Designing a nanobody against ErpA

The surface covered by the binder consists of several β-strands, a neighbouring helix and nearby loops, with hydrophobic side chains lying among polar and charged ones. It belongs to the iron-sulfur cluster insertion protein ErpA from Alphaproteobacteria.

Target sequence: MASIINITDAAAKQIKTILESEYDKKALRISIEGGGCSGFSYKFELESNKCEDDVVFEKNGSQIFIDKISLSYIANSEIDFVDTLLSKSFQIRNPNAISSCGCGTSFSM

Starting nanobody (VHH): QVQLVESGGGLVQPGGSLRLSCAASGFGFEYYNMNWVRQPPGKGLEWVSDINAEGTIRTYADSVEGRFTIIRDNDKKMVYLQMTSLKTEDTAVYYCARGPVLGGPLRNPSYLSYEGQGTQVTVSS

A model of the two together, with the target as the first chain:
């Protein structure tokens, strides 16, 4: 299957930096939870081990784990890292999202 | 290995002030949003305030807005809660809590990780 998640260079670099700050963390986990103002939220965690249902995406040596259920919500998305005057954050540009709320951490379908 | 140690609580009269401290260790403190939550006597946890990893965005529960200030010092790995104009309803055990890694939502208690034993604040005449 062709890649269905695009990771920018900025995101890959930031992932590597954050992983180096914690003991025995190997990947960024992205998952979808119910809740938030638009019905779903992105959750970002540092992870030591892949789970059975995870799909692994890699860019420049940085890894992202996404479980198959969460992946169905964000298929064909771009994972970017944005540095603004107010904050630094990962952004998910999700073509499946109909709307979002806040700074892009919630969405609807 | 993750540790959050709260301190600075005590007994204070209504209208008084306290500054709570939270010392963090065992994780990349500068990459996490940080929070204060509290547990009033006989009640569940109540979110109080958060601050983003950079310290540039701070938010507060309506009940404490204008009276409490959250502050962080990433060099010392510390979070503070400056409390003023204290009321009896502020009586609670106060916990600092680790929020999401960079890019996670603010004001979302479902992402909080609680590691410390808390510090007691009692506001009483």
């Amino acid at each position: 299957m062709a890649s269905i998640i695009n990771i920018t260079d900025a995101a890959a670099k930031q992932i590597k930096t954050i992983l180096e700050s914690e003991y025995d963390k190997k990947a960024l986990r992205i998952s979808i939870e119910g809740g938030g103002c638009s019905g779903f939220s992105y959750k970002f965690e540092l992870e030591s081990n892949k789970c059975e249902d995870d799909v692994v995406f890699e860019k420049n040596g940085s890894q992202i784990f996404i479980d198959k259920i969460s992946l169905s919500y964000i298929a064909n998305s771009e994972i970017d890292f944005v540095d603004t005057l107010l904050s630094k954050s990962f952004q998910i540009r999700n073509p499946n999202a109909i709307s979002s709320c806040g700074c892009g951490t919630s969405f609807s379908m | 290995q993750v540790q959050l140690v709260e301190s600075g609580g005590g007994l204070v009269q209504p209208g008084g002030s306290l500054r709570l401290s939270c010392a963090a260790s065992g994780f990349g403190f500068e990459y996490y949003n940080m929070n204060w939550v509290r547990q009033p006597p006989g009640k569940g946890l109540e979110w109080v305030s958060d601050i983003n990893a950079e310290g540039t965005i701070r938010t507060y529960a309506d009940s404490v807005e204008g009276r409490f200030t959250i502050i962080r010092d990433n060099d010392k790995k510390m979070v503070y809660l400056q409390m003023t104009s204290l009321k009896t309803e502020d009586t609670a055990v106060y916990y600092c809590a680790r929020g999401p890694v960079l890019g996670g939502p603010l004001r979302n208690p479902s992402y909080l990780s609680y590691e410390g034993q808390g510090t007691q604040v009692t506001v009483s005449s």

Every structure and binding effect described here is computed, not measured. Residues are numbered sequentially along each chain, without an antibody numbering scheme. All substitutions are in the binder, whose three binding loops are CDR1, CDR2 and CDR3. Each variant is built on the running best, initially the starting nanobody, which cannot be placed reliably on ErpA.

Variant 1. With Y31L/I57M, the predicted interaction with ErpA suffers. CDR1 loses an aromatic ring and CDR2 gains a more flexible side chain. Neither design has a dependable pose, so contacts cannot explain the decline.

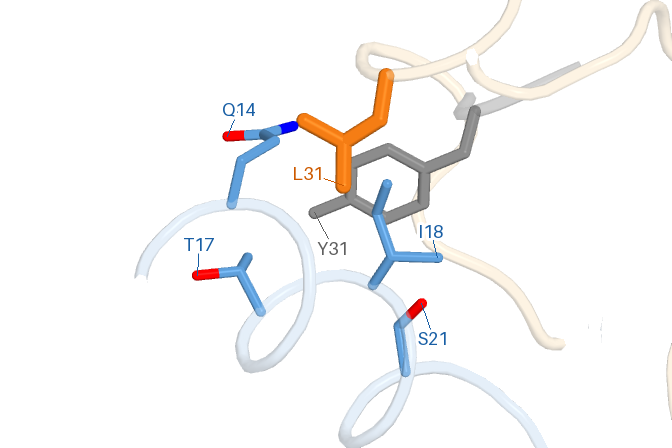
Y31L near target Gln14, Thr17, Ile18 and Ser21, with the old side chain gray, the new one orange and target residues blue. These views use one predicted model apiece and draw its polar contacts as dashes; the text goes by what most predictions agree on, which may be fewer bonds.

Variant 2. Compared with the running best, E54W/G103Y is predicted to bind worse. Large aromatics replace a CDR2 acid and a CDR3 glycine, but the placement remains too uncertain to suggest a cause.

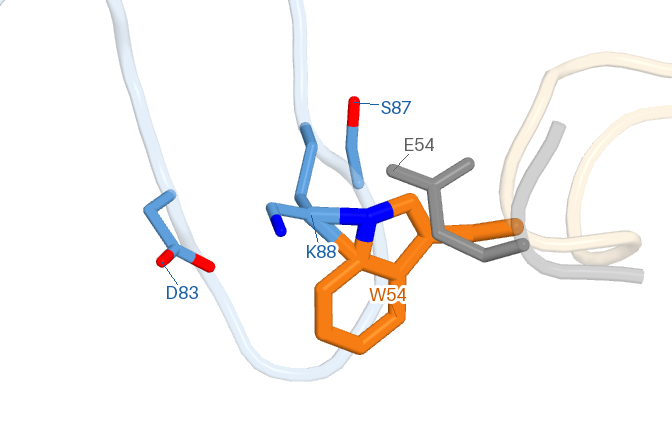
E54W with target Asp83, Ser87 and Lys88.

Variant 3. For I57W/Y111W, predicted binding moves in neither direction. Tryptophans in CDR2 and CDR3 still yield no well-defined complex, and the starting design remains the running best.

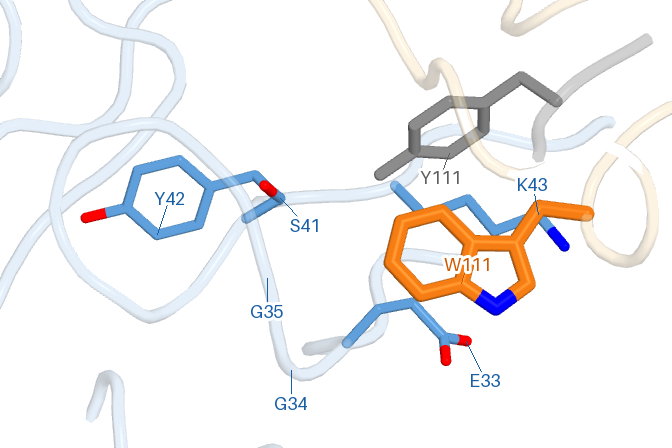
Y111W with target Glu33, Gly34, Tyr42 and Lys43.

Variant 4. Once L102F/G104D is introduced, the nanobody is predicted to bind more tightly. A definite pose emerges, with Phe102 of CDR3 nestled against target Gln14, Ile18, Phe81, Lys88, Ser89 and Phe90, and a hydrogen bond joining its backbone to that of Phe90. Binder Asp104 only grazes target Thr105. The ring is the likelier contributor, since its broad face suits this largely hydrophobic patch. Both substitutions are carried forward.

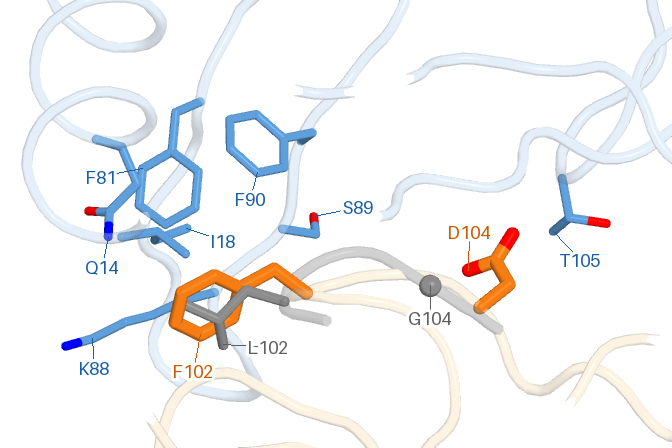
L102F/G104D with target Ile18, Phe81, Phe90 and Thr105.

Variant 5. Modelling F27V/N108H suggests much poorer binding. In the running best, Phe27 of CDR1 rests against target Glu22, while Asn108 of CDR3 has no lasting partner. The variant loses its defined pose, perhaps through reduced packing or altered loop shape, and is set aside.

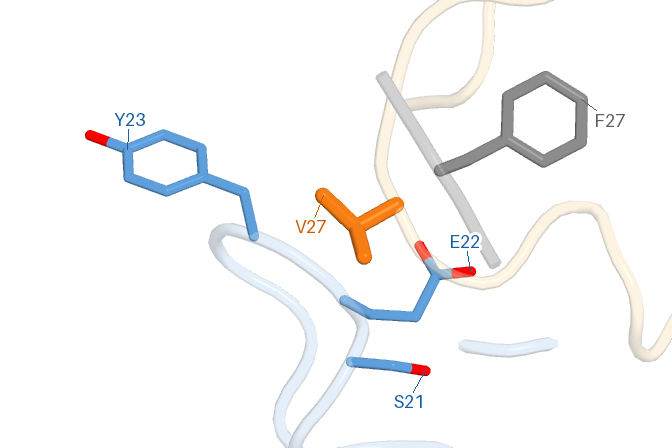
F27V with target Ser21, Glu22 and Tyr23.

Variant 6. The computed interaction between ErpA and the E54L/F102A variant suffers. Binder Glu54 ordinarily lies against target Ser87 and Lys88 and hydrogen-bonds to the Lys88 backbone. A leucine side chain cannot form that bond, and alanine at 102 removes the ring from the hydrophobic patch. Either loss could explain why the placement becomes uncertain, and neither substitution is kept.

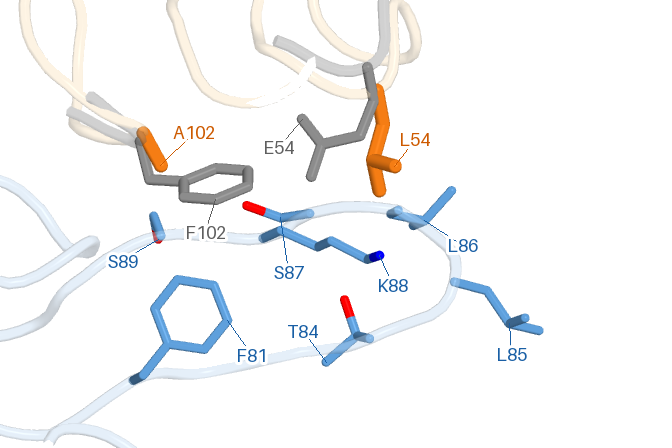
E54L/F102A with target Phe81, Ser87, Lys88 and Ser89.

Variant 7. Against the running best, F102Y/D104G gives better predicted binding. Tyr102 retains most of the ring's contacts, though not target Ser89 or the backbone bond to Phe90. Position 104 still only brushes target Thr105. Elsewhere, the backbone of binder Gly28 gains a hydrogen bond to target Glu22, and binder Val101 meets target Ile18. This new running best differs from the start only by L102Y, so tyrosine alone accounts for the gain over the starting design.

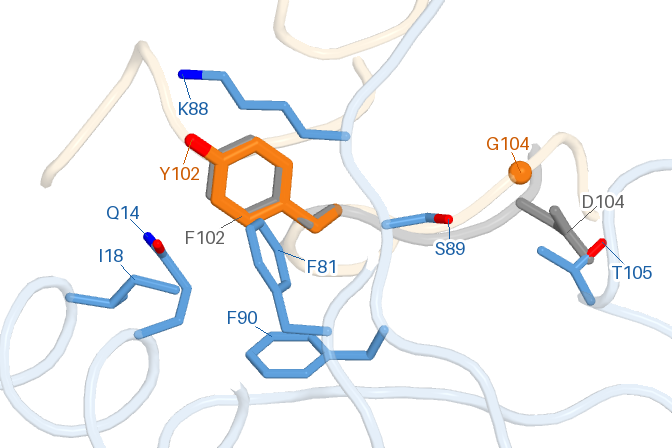
F102Y/D104G with target Gln14, Ile18, Phe81, Phe90 and Thr105.

Variant 8. E54Y/Y102L sends predicted binding sharply downward. No reliable pose survives. Leucine probably fills the patch around target Phe81 and Phe90 less well than a ring, while tyrosine at 54 replaces the carboxylate beside target Lys88 with neutral bulk.

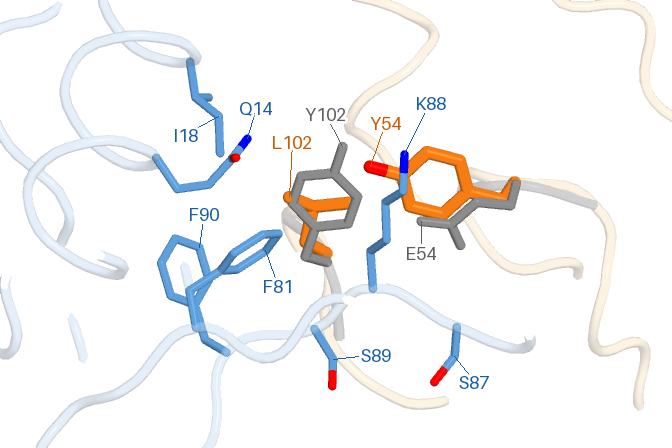
E54Y/Y102L with target Ile18, Phe81, Lys88 and Phe90.

Variant 9. With Y102D/G103K in place, the nanobody is expected to be a far weaker binder. Its position on ErpA becomes unclear. Aspartate would put a charge where the ring covers hydrophobic side chains, at a likely cost in lost hydration. Lysine may also constrain the loop at Gly103, which scarcely reaches target Thr105.

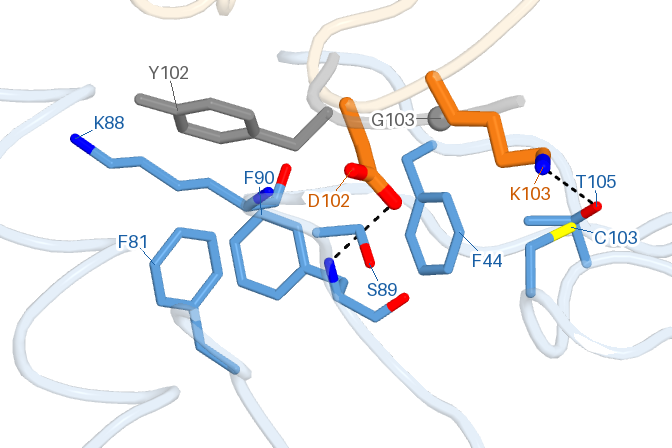
Y102D/G103K with target Phe44, Phe81, Phe90 and Thr105.

Variant 10. Calculations on E54W/G104L suggest much poorer binding. The pose is lost even though Tyr102 remains. Tryptophan may disrupt the contacts with target Ser87 and Lys88, or leucine may hinder a turn that glycine permits near target Thr105. Variant 7 remains the running best.

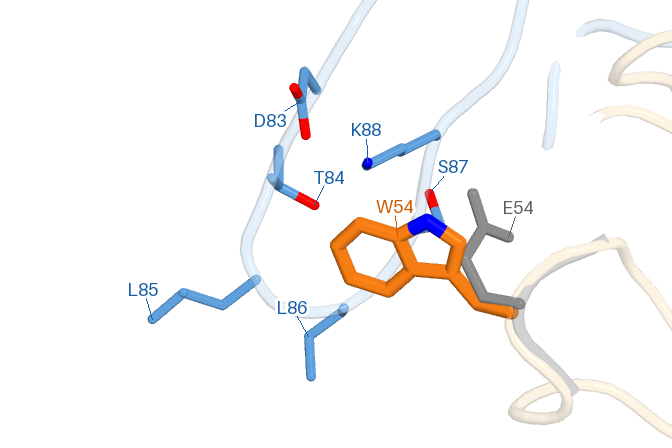
E54W with target Leu86, Ser87 and Lys88.

Variant 11. With T56S/P100S, the predicted interaction benefits greatly. Binder Ser56 preserves threonine's hydrogen bond to the backbone of target Leu86. Whereas Pro100 hardly meets target Phe44, Ser100 hydrogen-bonds to its backbone. That bond and release from proline's rigidity plausibly help CDR3 settle along the strand, although the two substitutions are not tested separately. Binder Tyr31 gives up its packing against target Ser21, and binder Tyr32 its packing and hydrogen bond with Glu22. The pair is carried forward.

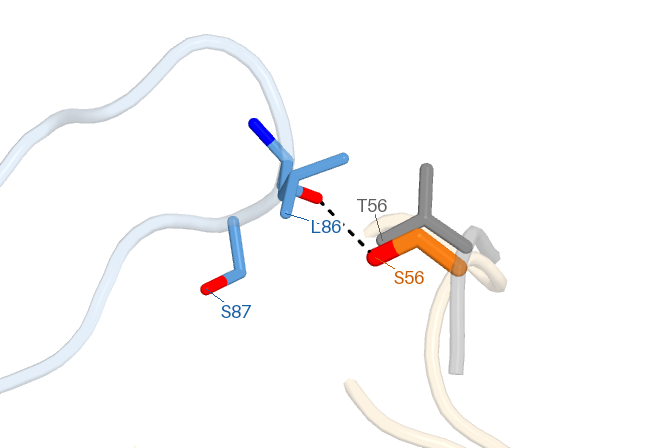
T56S with target Leu86 and Ser87.

Variant 12. Y32I/Y111E is predicted to be roughly equivalent to the running best. Position 32 loses only a marginal contact with target Leu46. Glu111 keeps tyrosine's packing against target Glu33 and its own backbone's bond to Lys43, but loses the packing and hydrogen bond with Gly34 and brings like charges together at Glu33. New contacts from binder Tyr31 to target Glu22 and Leu46 may compensate, though binder Val101 leaves Leu46. Neither substitution is kept.

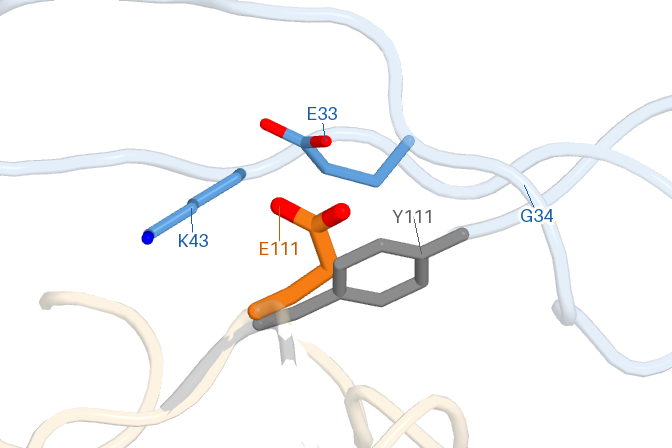
Y111E with target Glu33, Gly34 and Lys43.

Variant 13. For G28R/N52L, the direction of predicted binding is steeply downward. Arg28 keeps the backbone bond to target Glu22, adds packing there and hydrogen-bonds to Ser21. In CDR2, however, Leu52 loses asparagine's faint contact with target Ser87, and binder Glu54 disengages from Ser87 and Lys88. The disturbance of CDR2 appears to outweigh the added CDR1 contacts.

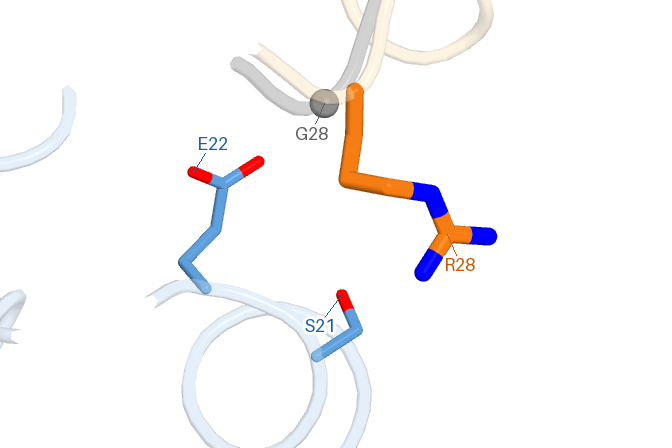
G28R with target Ser21 and Glu22.

Variant 14. Once V101I/Y111W is introduced, modelled binding is neither tighter nor weaker. Like valine, Ile101 lies along target Phe44, Glu45 and Leu46 and pairs its backbone with that of Phe44. Trp111 trades a hydrogen bond to target Gly34 for one to Glu33, and binder Tyr102 picks up target Gln14. The interface is largely conserved, and variant 11 remains the running best.

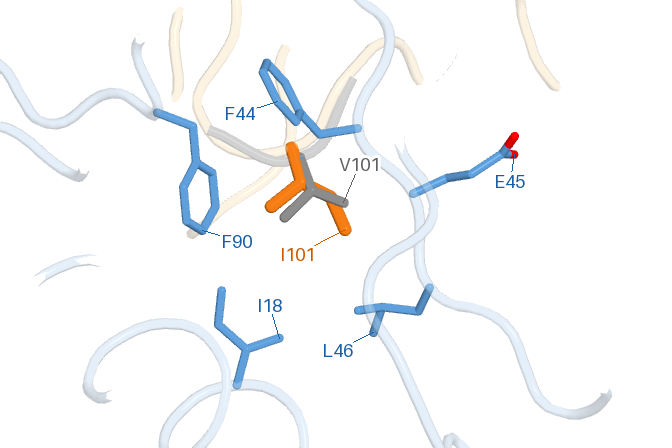
V101I with target Phe44, Glu45 and Leu46.

Variant 15. Modelling Y31K/E54D points to far poorer binding. The variant cannot be placed with confidence. Lysine is probably a poor replacement for Tyr31, which leans on Ile18 and hydrogen-bonds to Ser21 in the target helix. Aspartate retains the charge at 54 but is one methylene shorter and may not reach the backbone of target Lys88.

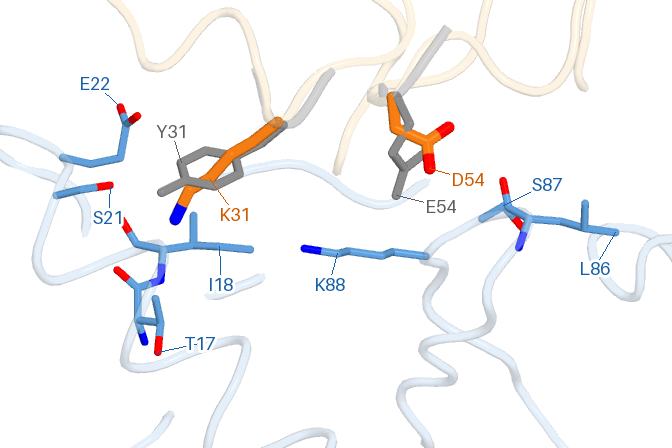
Y31K/E54D laid onto the earlier design's pose, with target Ile18, Ser21, Ser87 and Lys88.

Variant 16. The predicted interaction between ErpA and the G99W/Y102D variant suffers badly. Again no dependable pose remains when aspartate replaces the ring that faces target Ile18, Phe81 and Phe90. Tryptophan may add crowding where binder Gly99 just skims target Phe44.

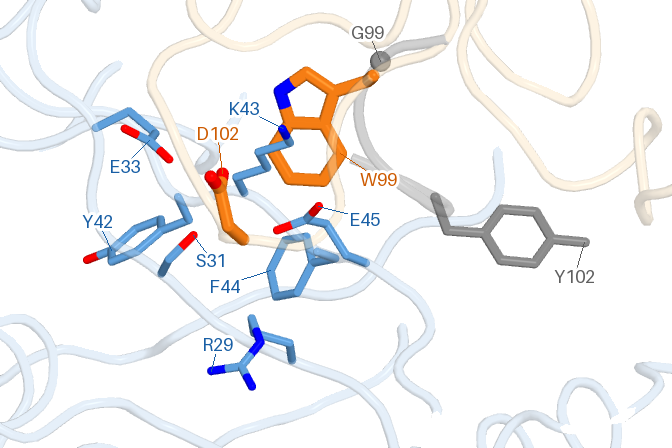
G99W/Y102D laid onto the earlier design's pose, with target Tyr42, Lys43, Phe44 and Glu45.

Variant 17. Set against the running best, F27Y/Y111K has about the same predicted binding. Either ring at 27 makes only glancing contact with target Glu22. Lys111 retains the contacts with target Glu33 and Lys43 but loses Gly34, while binder Tyr102 gains target Gln14. Placing a positive charge by Glu33 brings no evident net benefit, and the pair is not adopted.

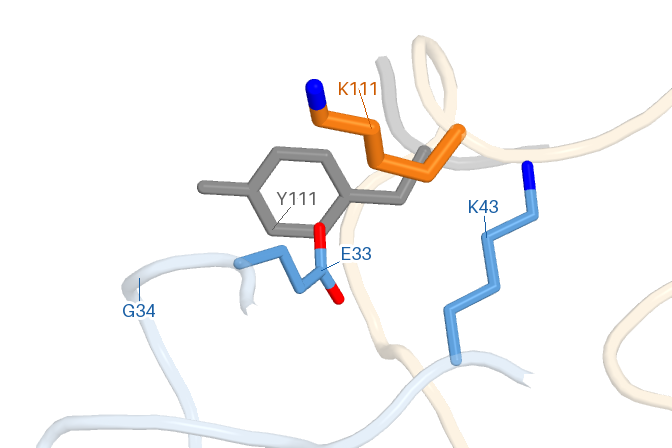
Y111K with target Glu33, Gly34 and Lys43.

The best design overall is variant 11, which carries T56S/P100S/L102Y relative to the start. It has a confidently modelled interface and far better predicted binding than the starting nanobody.

Final sequence: QVQLVESGGGLVQPGGSLRLSCAASGFGFEYYNMNWVRQPPGKGLEWVSDINAEGSIRTYADSVEGRFTIIRDNDKKMVYLQMTSLKTEDTAVYYCARGSVYGGPLRNPSYLSYEGQGTQVTVSS

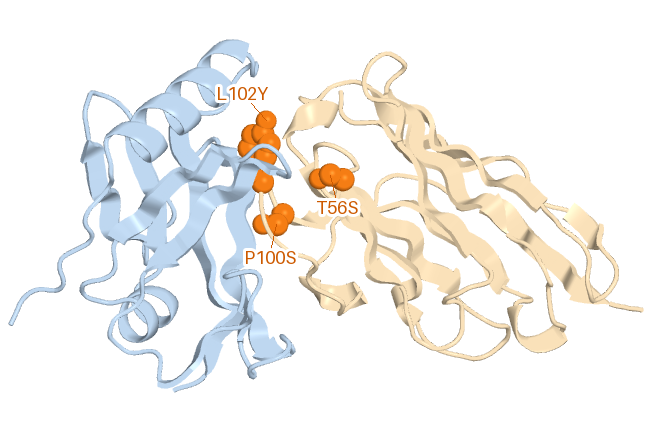
The final complex, with the target pale blue, the binder pale orange and side chains that differ from the start as orange spheres.

The predictions favor an aromatic ring at binder position 102, lying against target Ile18, Phe81 and Phe90. Beside it, they favor serine at 100 and a β-branched hydrophobic residue at 101, both hydrogen-bonded to the backbone of target Phe44. In CDR2, Glu54 and a small hydroxyl side chain at 56 engage the backbones of target Lys88 and Leu86, respectively. In CDR1, Tyr31 meets the target helix and the Gly28 backbone bonds to target Glu22. Position 111 tolerates aromatic, acidic and basic residues, perhaps because it bonds to target Lys43 through its backbone.

The changes to avoid are aliphatic or acidic residues at 102, replacement or displacement of Glu54, and bulky side chains in place of the CDR3 glycines. These cautions all come from paired substitutions, so each one's share of the predicted loss remains an inference.